# Designing a Minibinder for the Pseudomonas CesT Family Chaperone

Consider the chemical problem first. The target is a CesT family type III secretion system chaperone from Pseudomonas, a small protein of the kind that escorts other proteins to the secretion machinery. The site on it is mixed. Part is a greasy helical face of leucines and alanines, part is the edge of a strand region, and between and around them sit an arginine, a histidine and several aspartates. A binder must bury oil against oil without stranding any of that charge.

Target sequence: MNAFATGQLEYSLKKLGYDAAALQALREEGYLLWKGKNDQTSLLVPSADLDALFVINTLSYIDPEHDGRLLALALHLNLSPVHTMSACIALDVEQNTLCLRYTHDLGGSGADTLLLALENAQALAEQVRQVIETFRRDQGRPSGQTSLSRQSSALMR

Starting binder sequence: SEDEDEDEGEESPEEIEEIIEEIEELTEELEEILEEFMEYDPDDAEELMEEIEELIDKAEEIMEETSNKQLKINLLNMISSLNIILYFLKKSN

Structure prediction before any mutation:
């Protein structure tokens, strides 16, 4: 781990109320959990190379057989120049999930900017979840929720 | 004569501009790949995957050339986008 990135993060986390045990867990595990508003939990992952904190929020589980168009939507959102370069939709291949990775620079920020970044990351993730929800509804209007509809029709027979 | 220009990993404005031009080229290639992906033909899948892997390699090389954090973040975001396409192609194949 980059000692500078870890030191800046730990200072900011102390200001947010994390105790020494939590900071030790961060050093040992390489990540920390932050619970924001609305019972959302963010994964906080230091990046040694970037001197930054990744704030990661889950967006959606991906079904590889059915979600190719959703992946295309994610790419279009990533390529949009209007969104900040601080946020990117990324794929966790082990869990088959899309996540929003928000990159918070640790080089010149204090605890107040960390909390703002955490809150902004969760707010942006919720906005993207709404886009995904709308996309899935519009795309699969007769069949996007087919497993539930098929279950009620087919199984009832 | 002598100032110490020993700031390893710091780029001159000219070096930064060259890296920005490389990133702009990668962005154009990524946009072309996205267009190919939207009109995806299974017969072209292997060639498209090779193009994506080459772009990822180029992006990683540029990340090693620069100490500019914003450029590194841009390149990381490009790699993440390319990996989304690569995931779909591998699962479809």
């Amino acid at each position: 781990m980059n000692a500078f990135a870890t030191g800046q993060l730990e200072y900011s986390l102390k200001k947010l109320g994390y105790d020494a045990a939590a900071l030790q867990a961060l050093r040992e595990e390489g990540y920390l959990l932050w619970k924001g508003k609305n019972d959302q939990t963010s994964l906080l992952v230091p990046s040694a190379d970037l001197d930054a904190l990744f704030v990661i929020n889950t967006l959606s589980y991906i079904d590889p057989e059915h979600d190719g168009r959703l992946l295309a939507l994610a790419l279009h959102l990533n390529l949009s120049p209007v969104h900040t370069m601080s946020a990117c939709i990324a794929l966790d291949v082990e869990q088959n999930t899309l996540c929003l990775r928000y990159t918070h620079d640790l080089g010149g920020s204090g605890a107040d900017t960390l909390l703002l970044a955490l809150e902004n990351a969760q707010a942006l993730a919720e906005q993207v979840r709404q886009v995904i929800e709308t996309f899935r509804r519009d795309q699969g209007r007769p069949s996007g929720q087919t497993s539930l509809s098929r279950q009620s029709s087919a199984l009832m027979r | 004569s002598e100032d110490e220009d020993e700031d390893e990993g710091e780029e001159s404005p000219e070096e930064i501009e060259e890296i920005i031009e490389e990133i702009e080229e990668l962005t154009e290639e990524l946009e072309e790949i996205l267009e190919e992906f939207m009109e995806y033909d299974p017969d072209d899948a292997e060639e498209l995957m090779e193009e994506i892997e080459e772009l990822i390699d180029k992006a990683e090389e540029i990340m090693e050339e620069t100490s500019n954090k914003q450029l590194k973040i841009n390149l990381l975001n490009m790699i993440s986008s390319l990996n989304i396409i690569l995931y779909f192609l591998k699962k479809s194949n």

The binder meets this site with two helices. On helix 1, L30, L34 and F37 lay against the target's L75, L79 and A72. On helix 3, a longer row ran from K69 and K72, near the target's acidic D49 and D51, through S80, hydrogen-bonded to the target's R101, to Y87 and F88 near P64 and L71.

Structures and outcomes alike were computed from models and interface scores; nothing here was measured in a laboratory. Each variant was compared with the reference, meaning the best design up to that point.

## 1. L to T at position 76

This substitution on helix 3 left predicted binding unchanged, so the reference stayed as it was. The binder's L76 had rested against the target's F54 and R101. T76 is smaller and partly polar, and it made only faint contact with L50 and R101. Nearby, the binder's K69 gained contact with the target's D105, which may have offset some of the loss, though the contacts don't settle it.

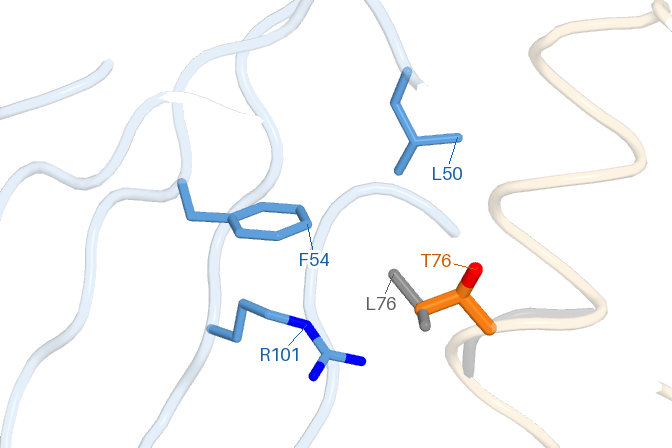
L to T at position 76, with the old side chain in gray, the new one in orange and the target's L50, F54 and R101 in blue. Throughout, dashed lines are the polar contacts of just the one model drawn; a bond that most other predictions lack is treated as absent in the text.

## 2. S to Y at position 80

Here, in the middle of helix 3, computed binding went down sharply, and the reference was kept. S80 is a small side chain that hydrogen-bonded to the target's R101. Y80 kept that hydrogen bond and added contacts with C88, A90 and R101. Yet the binder's L76 lost F54 and its I84 lost L75. The likeliest reading is one of size: the large ring seems to have cost its neighbors their places.

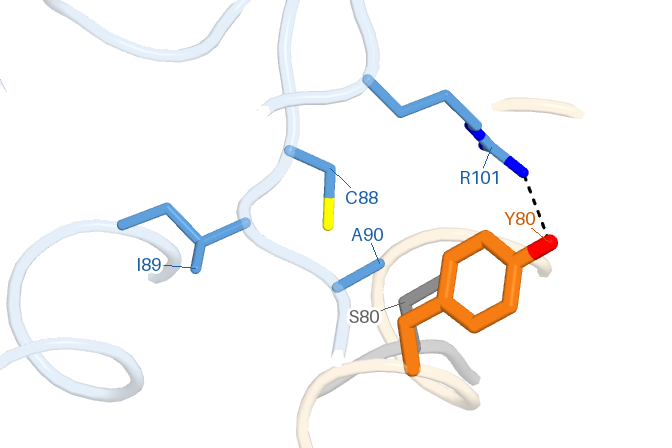
S to Y at position 80, shown with the target's C88, I89, A90 and R101.

## 3. S to L at position 80

The same position, now with a greasy side chain and no ring, was again strongly disfavored by the calculation; the reference did not change. L80 touched the target's C88 and A90 but gave up the hydrogen bond to R101. The binder's M38 also lost A72, and L76 lost F54. Since Y80 had kept its hydrogen bond and still fared badly, the missing bond cannot be the whole story. Bulk is the feature these two variants share.

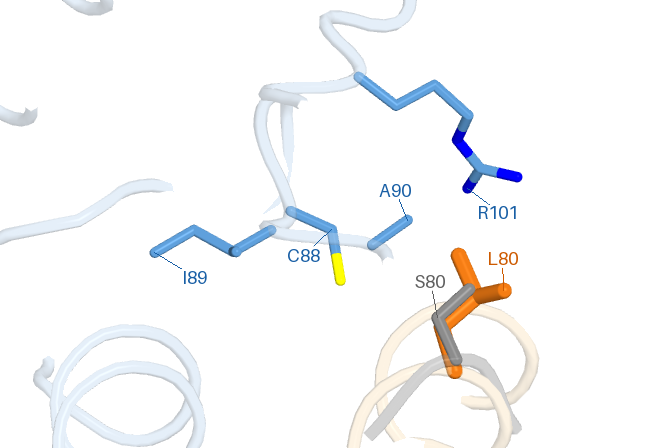
S to L at position 80, shown with the target's C88, I89, A90 and R101.

## 4. Y to W at position 87

Toward the end of helix 3, this substitution improved predicted binding, and the variant became the new reference. Y87 had sat against the target's P64, L91 and V93, with a hydrogen bond to N96. W87 lost that bond but spread over I62, P64, L71, L91, V93 and N96, while the binder's I84 picked up L98. A larger aromatic surface probably suits this mostly greasy patch, enough to pay for the lost hydrogen bond.

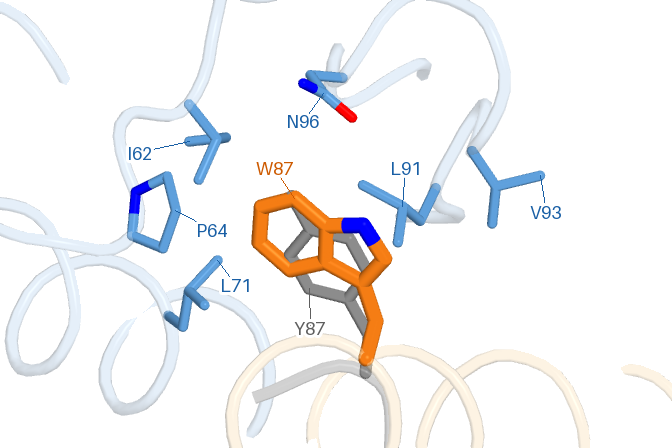
Y to W at position 87, shown with the target's I62, P64, L71, L91, V93 and N96.

## 5. D to E at position 5

In the loop near the binder's start, this variant was level with the reference in predicted binding, and W87 was carried forward alone. Neither D5 nor E5 held any steady contact with the target. The substitution also kept the negative charge and added only a little length, so there was little reason for the interface to respond.

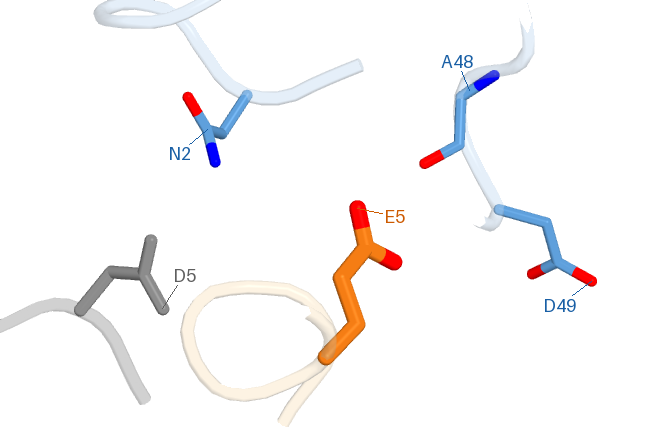
D to E at position 5, with the old binder laid onto the new pose and the target's N2, A48 and D49 drawn.

## 6. Q to S at position 70

Near the start of helix 3, shortening this side chain made no real difference to computed binding, and the reference stood. Q70 had rested on the target's M85; S70 only grazed it. Meanwhile the binder's N74 moved into contact with M85, and K69 formed a salt bridge with D51. Those gains may have balanced the lost contact.

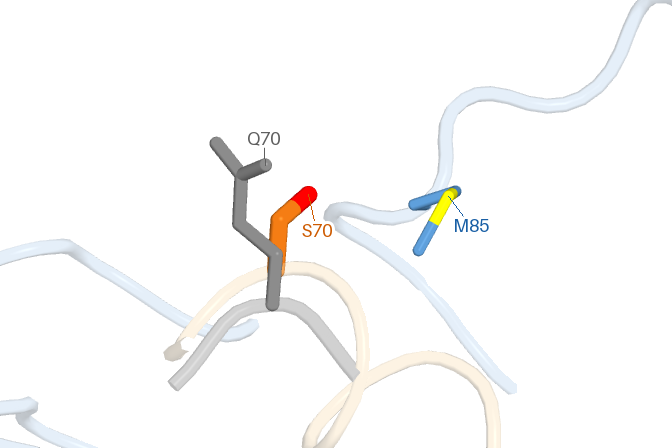
Q to S at position 70, shown with the target's M85.

## 7. Q to M at position 70

Swapping the same glutamine for a greasy side chain of similar length also left predicted binding where it was, with no change of reference. M70 kept the contact with the target's M85. Around it, K69 bridged to D51, N74 reached M85, and N77 hydrogen-bonded to the backbone of M85, while I73 let go of M85. With S70 and M70 both neutral, this position appears to ask for little in particular.

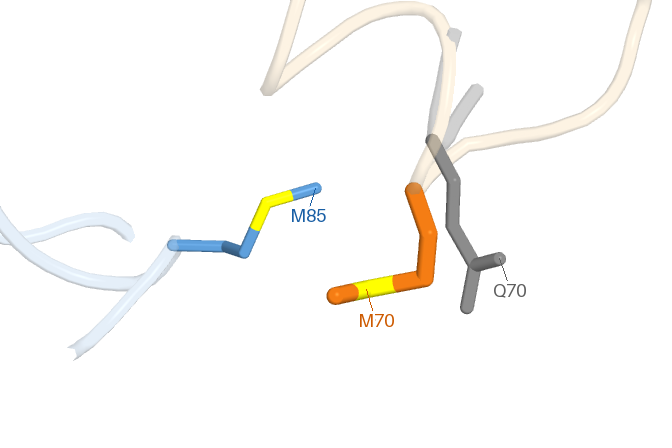
Q to M at position 70, shown with the target's M85.

## 8. F to M at position 37

On helix 1, this variant was expected to be a weaker binder, and the reference was retained. F37 had lain against the target's A72 and L75. M37 found no lasting contact at all. Elsewhere the binder's I84 lost L98, W87 lost N96 and F88 lost P64, though K69 gained a salt bridge with D51. Methionine is greasy too, so the loss suggests that the broad aromatic ring matters here.

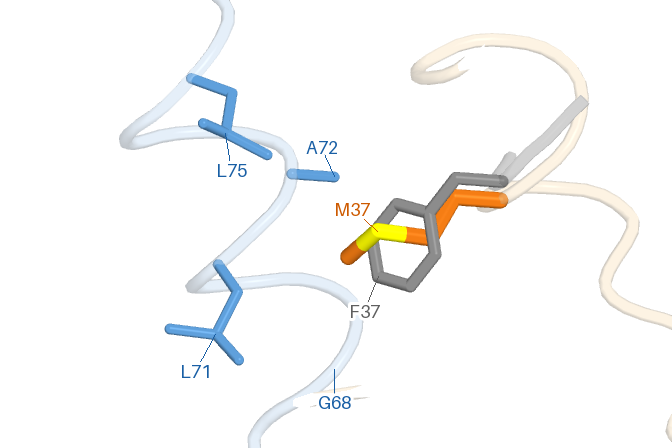
F to M at position 37, shown with the target's G68, L71, A72 and L75.

## 9. D to N at position 5

Back in the loop, removing the negative charge left predicted binding unchanged, and the reference held. N5, like D5, had no steady target contact. The binder's L34 gained L79, a change too far from the loop to credit to it with any confidence. Charge at this position seems to be of little consequence to the interface.

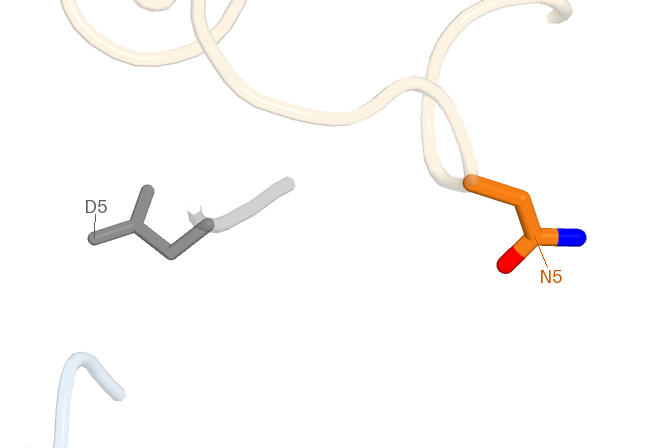
D to N at position 5, with the old binder laid onto the new pose and no target residue close enough to draw.

## 10. W to H at position 87

This substitution returned to the end of helix 3, and computed binding came out about level with the reference, which kept its tryptophan. W87 had touched six target residues; H87 kept only L91 and V93. The binder's I84 also lost L98, while K69 gained a salt bridge with D51. On contacts alone one would expect a penalty, and they do not explain why none appeared. The case for tryptophan over tyrosine stands, but a smaller aromatic ring was tolerated.

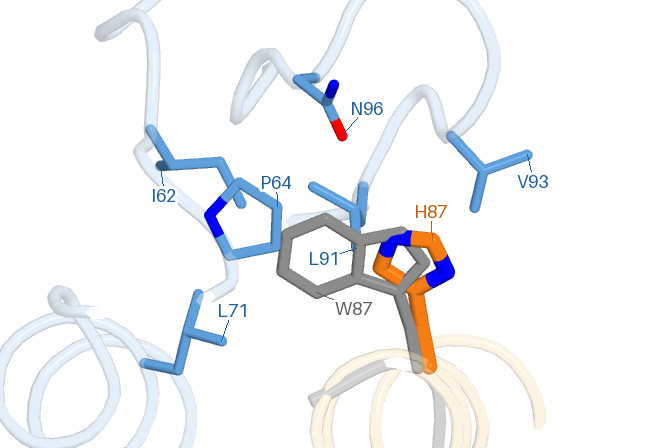
W to H at position 87, shown with the target's I62, P64, L71, L91, V93 and N96.

## 11. M to E at position 38

On helix 1, this exchange of a greasy side chain for an acidic one was favored by the calculation, and E38 joined W87 in the new reference. M38 had made only slight contact with the target's A72. E38 rested against both A72 and H76 and hydrogen-bonded to H76. A polar, negatively charged group is a natural partner for a histidine, which probably accounts for the gain. The binder's N74 also gained M85.

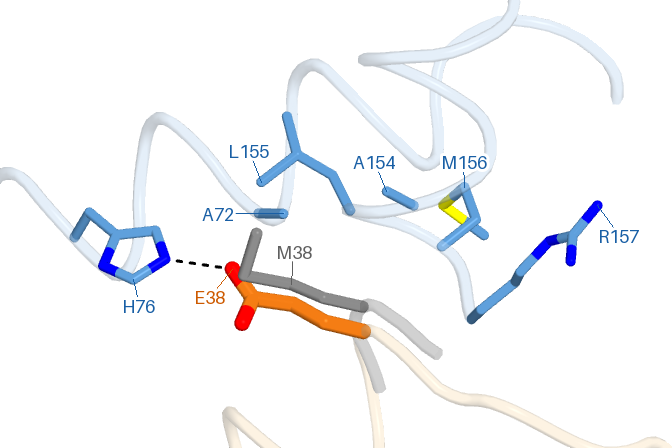
M to E at position 38, shown with the target's A72, H76, A154, L155, M156 and R157.

## 12. L to M at position 76

With the new reference in place, this variant was predicted to bind no better and no worse, so nothing was carried forward. M76 kept the target's F54 and R101 and added L50. The binder's N74 lost M85 at the same time. One greasy side chain replaced another of similar size, and a neutral result fits that.

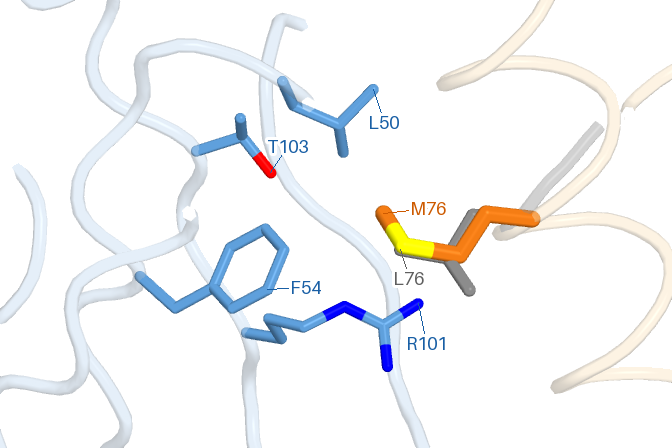
L to M at position 76, shown with the target's L50, F54, R101 and T103.

## 13. E to D at position 39

In the loop after helix 1, this shortening by one carbon did not shift computed binding, and the reference stayed put. Neither E39 nor D39 held a steady contact with the target, and the charge was the same. There was little here for the interface to notice.

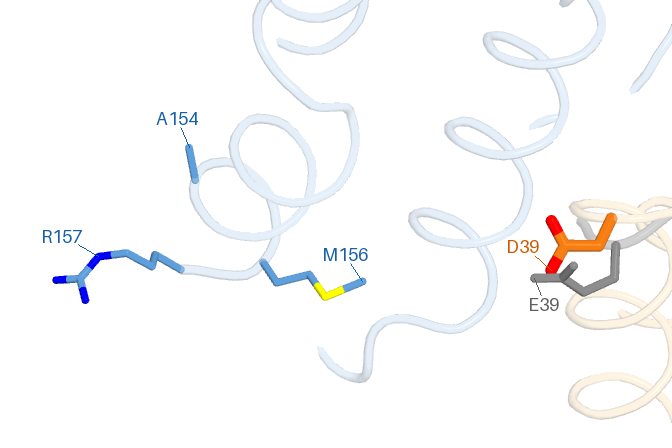
E to D at position 39, shown with the target's A154, M156 and R157.

## 14. L to I at position 76

A branched side chain at this position again left predicted binding level, and the reference was unchanged. L76 had rested on the target's F54 and R101; I76 made only light contact with L50 and R101. T76 had behaved much the same way. The contact with F54 therefore looks dispensable, at least in these models.

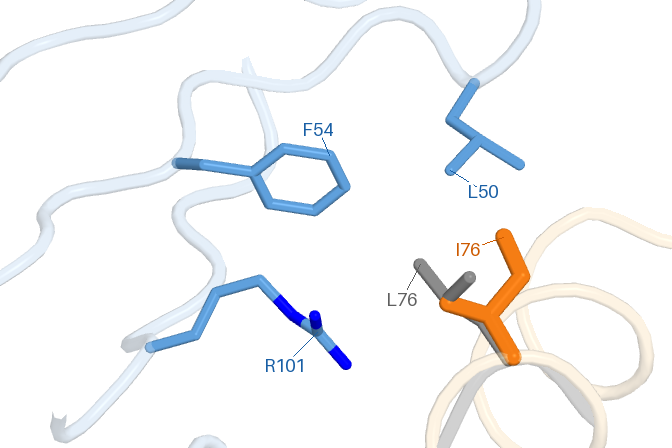
L to I at position 76, shown with the target's L50, F54 and R101.

## 15. N to I at position 74

On helix 3, trading a polar side chain for a greasy one had no clear effect on predicted binding, and N74 remained in the reference. Both N74 and I74 sat against the target's M85. The added greasiness might have been expected to help beside a methionine, but the preserved contact brought no computed gain.

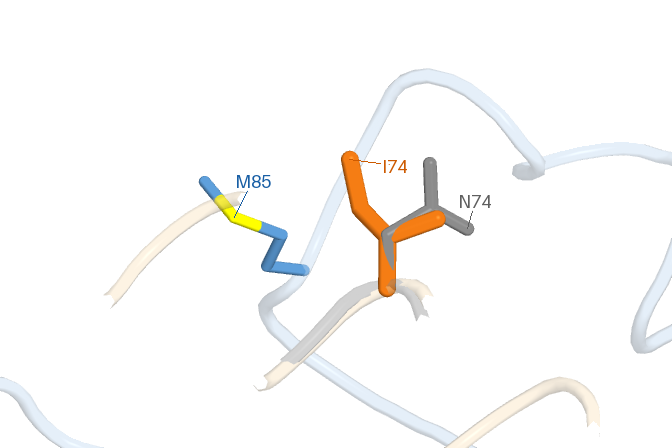
N to I at position 74, shown with the target's M85.

## 16. F to M at position 37

The substitution was the same as before, but now it was made beside E38, and predicted binding was reduced; the reference kept F37. M37 left the target's A72 and L75 and settled against L155 instead. The binder's L34 lost H76, and E38 lost both its contact and its hydrogen bond there. The ring at 37 may help keep this stretch of helix 1 in place, since its loss was costly in both backgrounds.

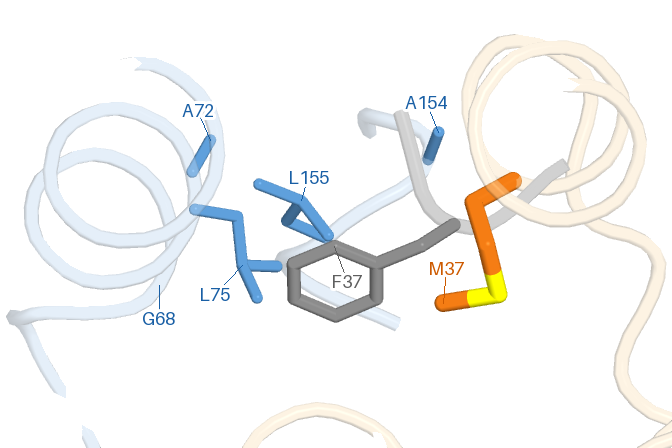
F to M at position 37, shown with the target's G68, A72, L75, A154 and L155.

## The final design

The overall best was the variant carrying Y to W at position 87 and M to E at position 38. It was predicted to bind better than the starting design, and its modeled interface was confident.

Final binder sequence: SEDEDEDEGEESPEEIEEIIEEIEELTEELEEILEEFEEYDPDDAEELMEEIEELIDKAEEIMEETSNKQLKINLLNMISSLNIILWFLKKSN

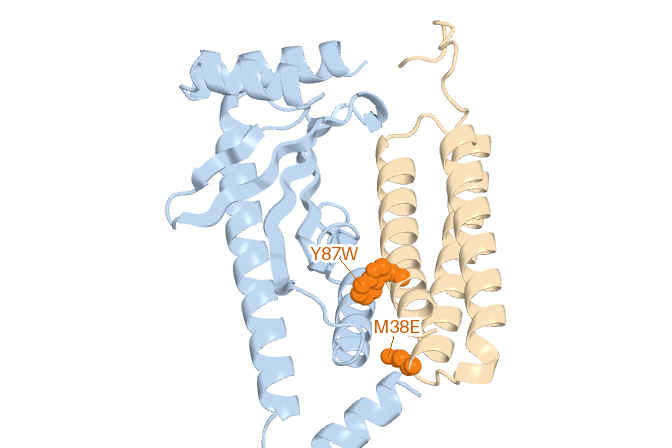
The whole final complex, with the target in pale blue, the binder in pale orange and the side chains that differ from the start as orange spheres.

## What this target wants from a binder

The predictions favor an aromatic ring at 37, against the target's A72 and L75; methionine was disfavored there twice. Next to it, at 38, they favor an acidic side chain that can meet H76.

At 80, in the middle of helix 3, they favor a small serine beside R101. Bulk is what to avoid, whether greasy or carrying a hydroxyl. At 87 they favor a wide aromatic side chain over the patch from I62 to N96. Tryptophan outranked tyrosine, but histidine scored level with tryptophan, so that preference is a soft one.

Positions 70, 74 and 76 touched the target yet tolerated every substitution tried, and 5 and 39 made no steady contact, so these look like places to adjust other properties. The greasy contacts of L30, L34, I84, I85 and F88, and the salt bridge from K72 to the target's D49, ran through the final model but were never varied. Keeping them is sensible, though their importance remains untested even by calculation.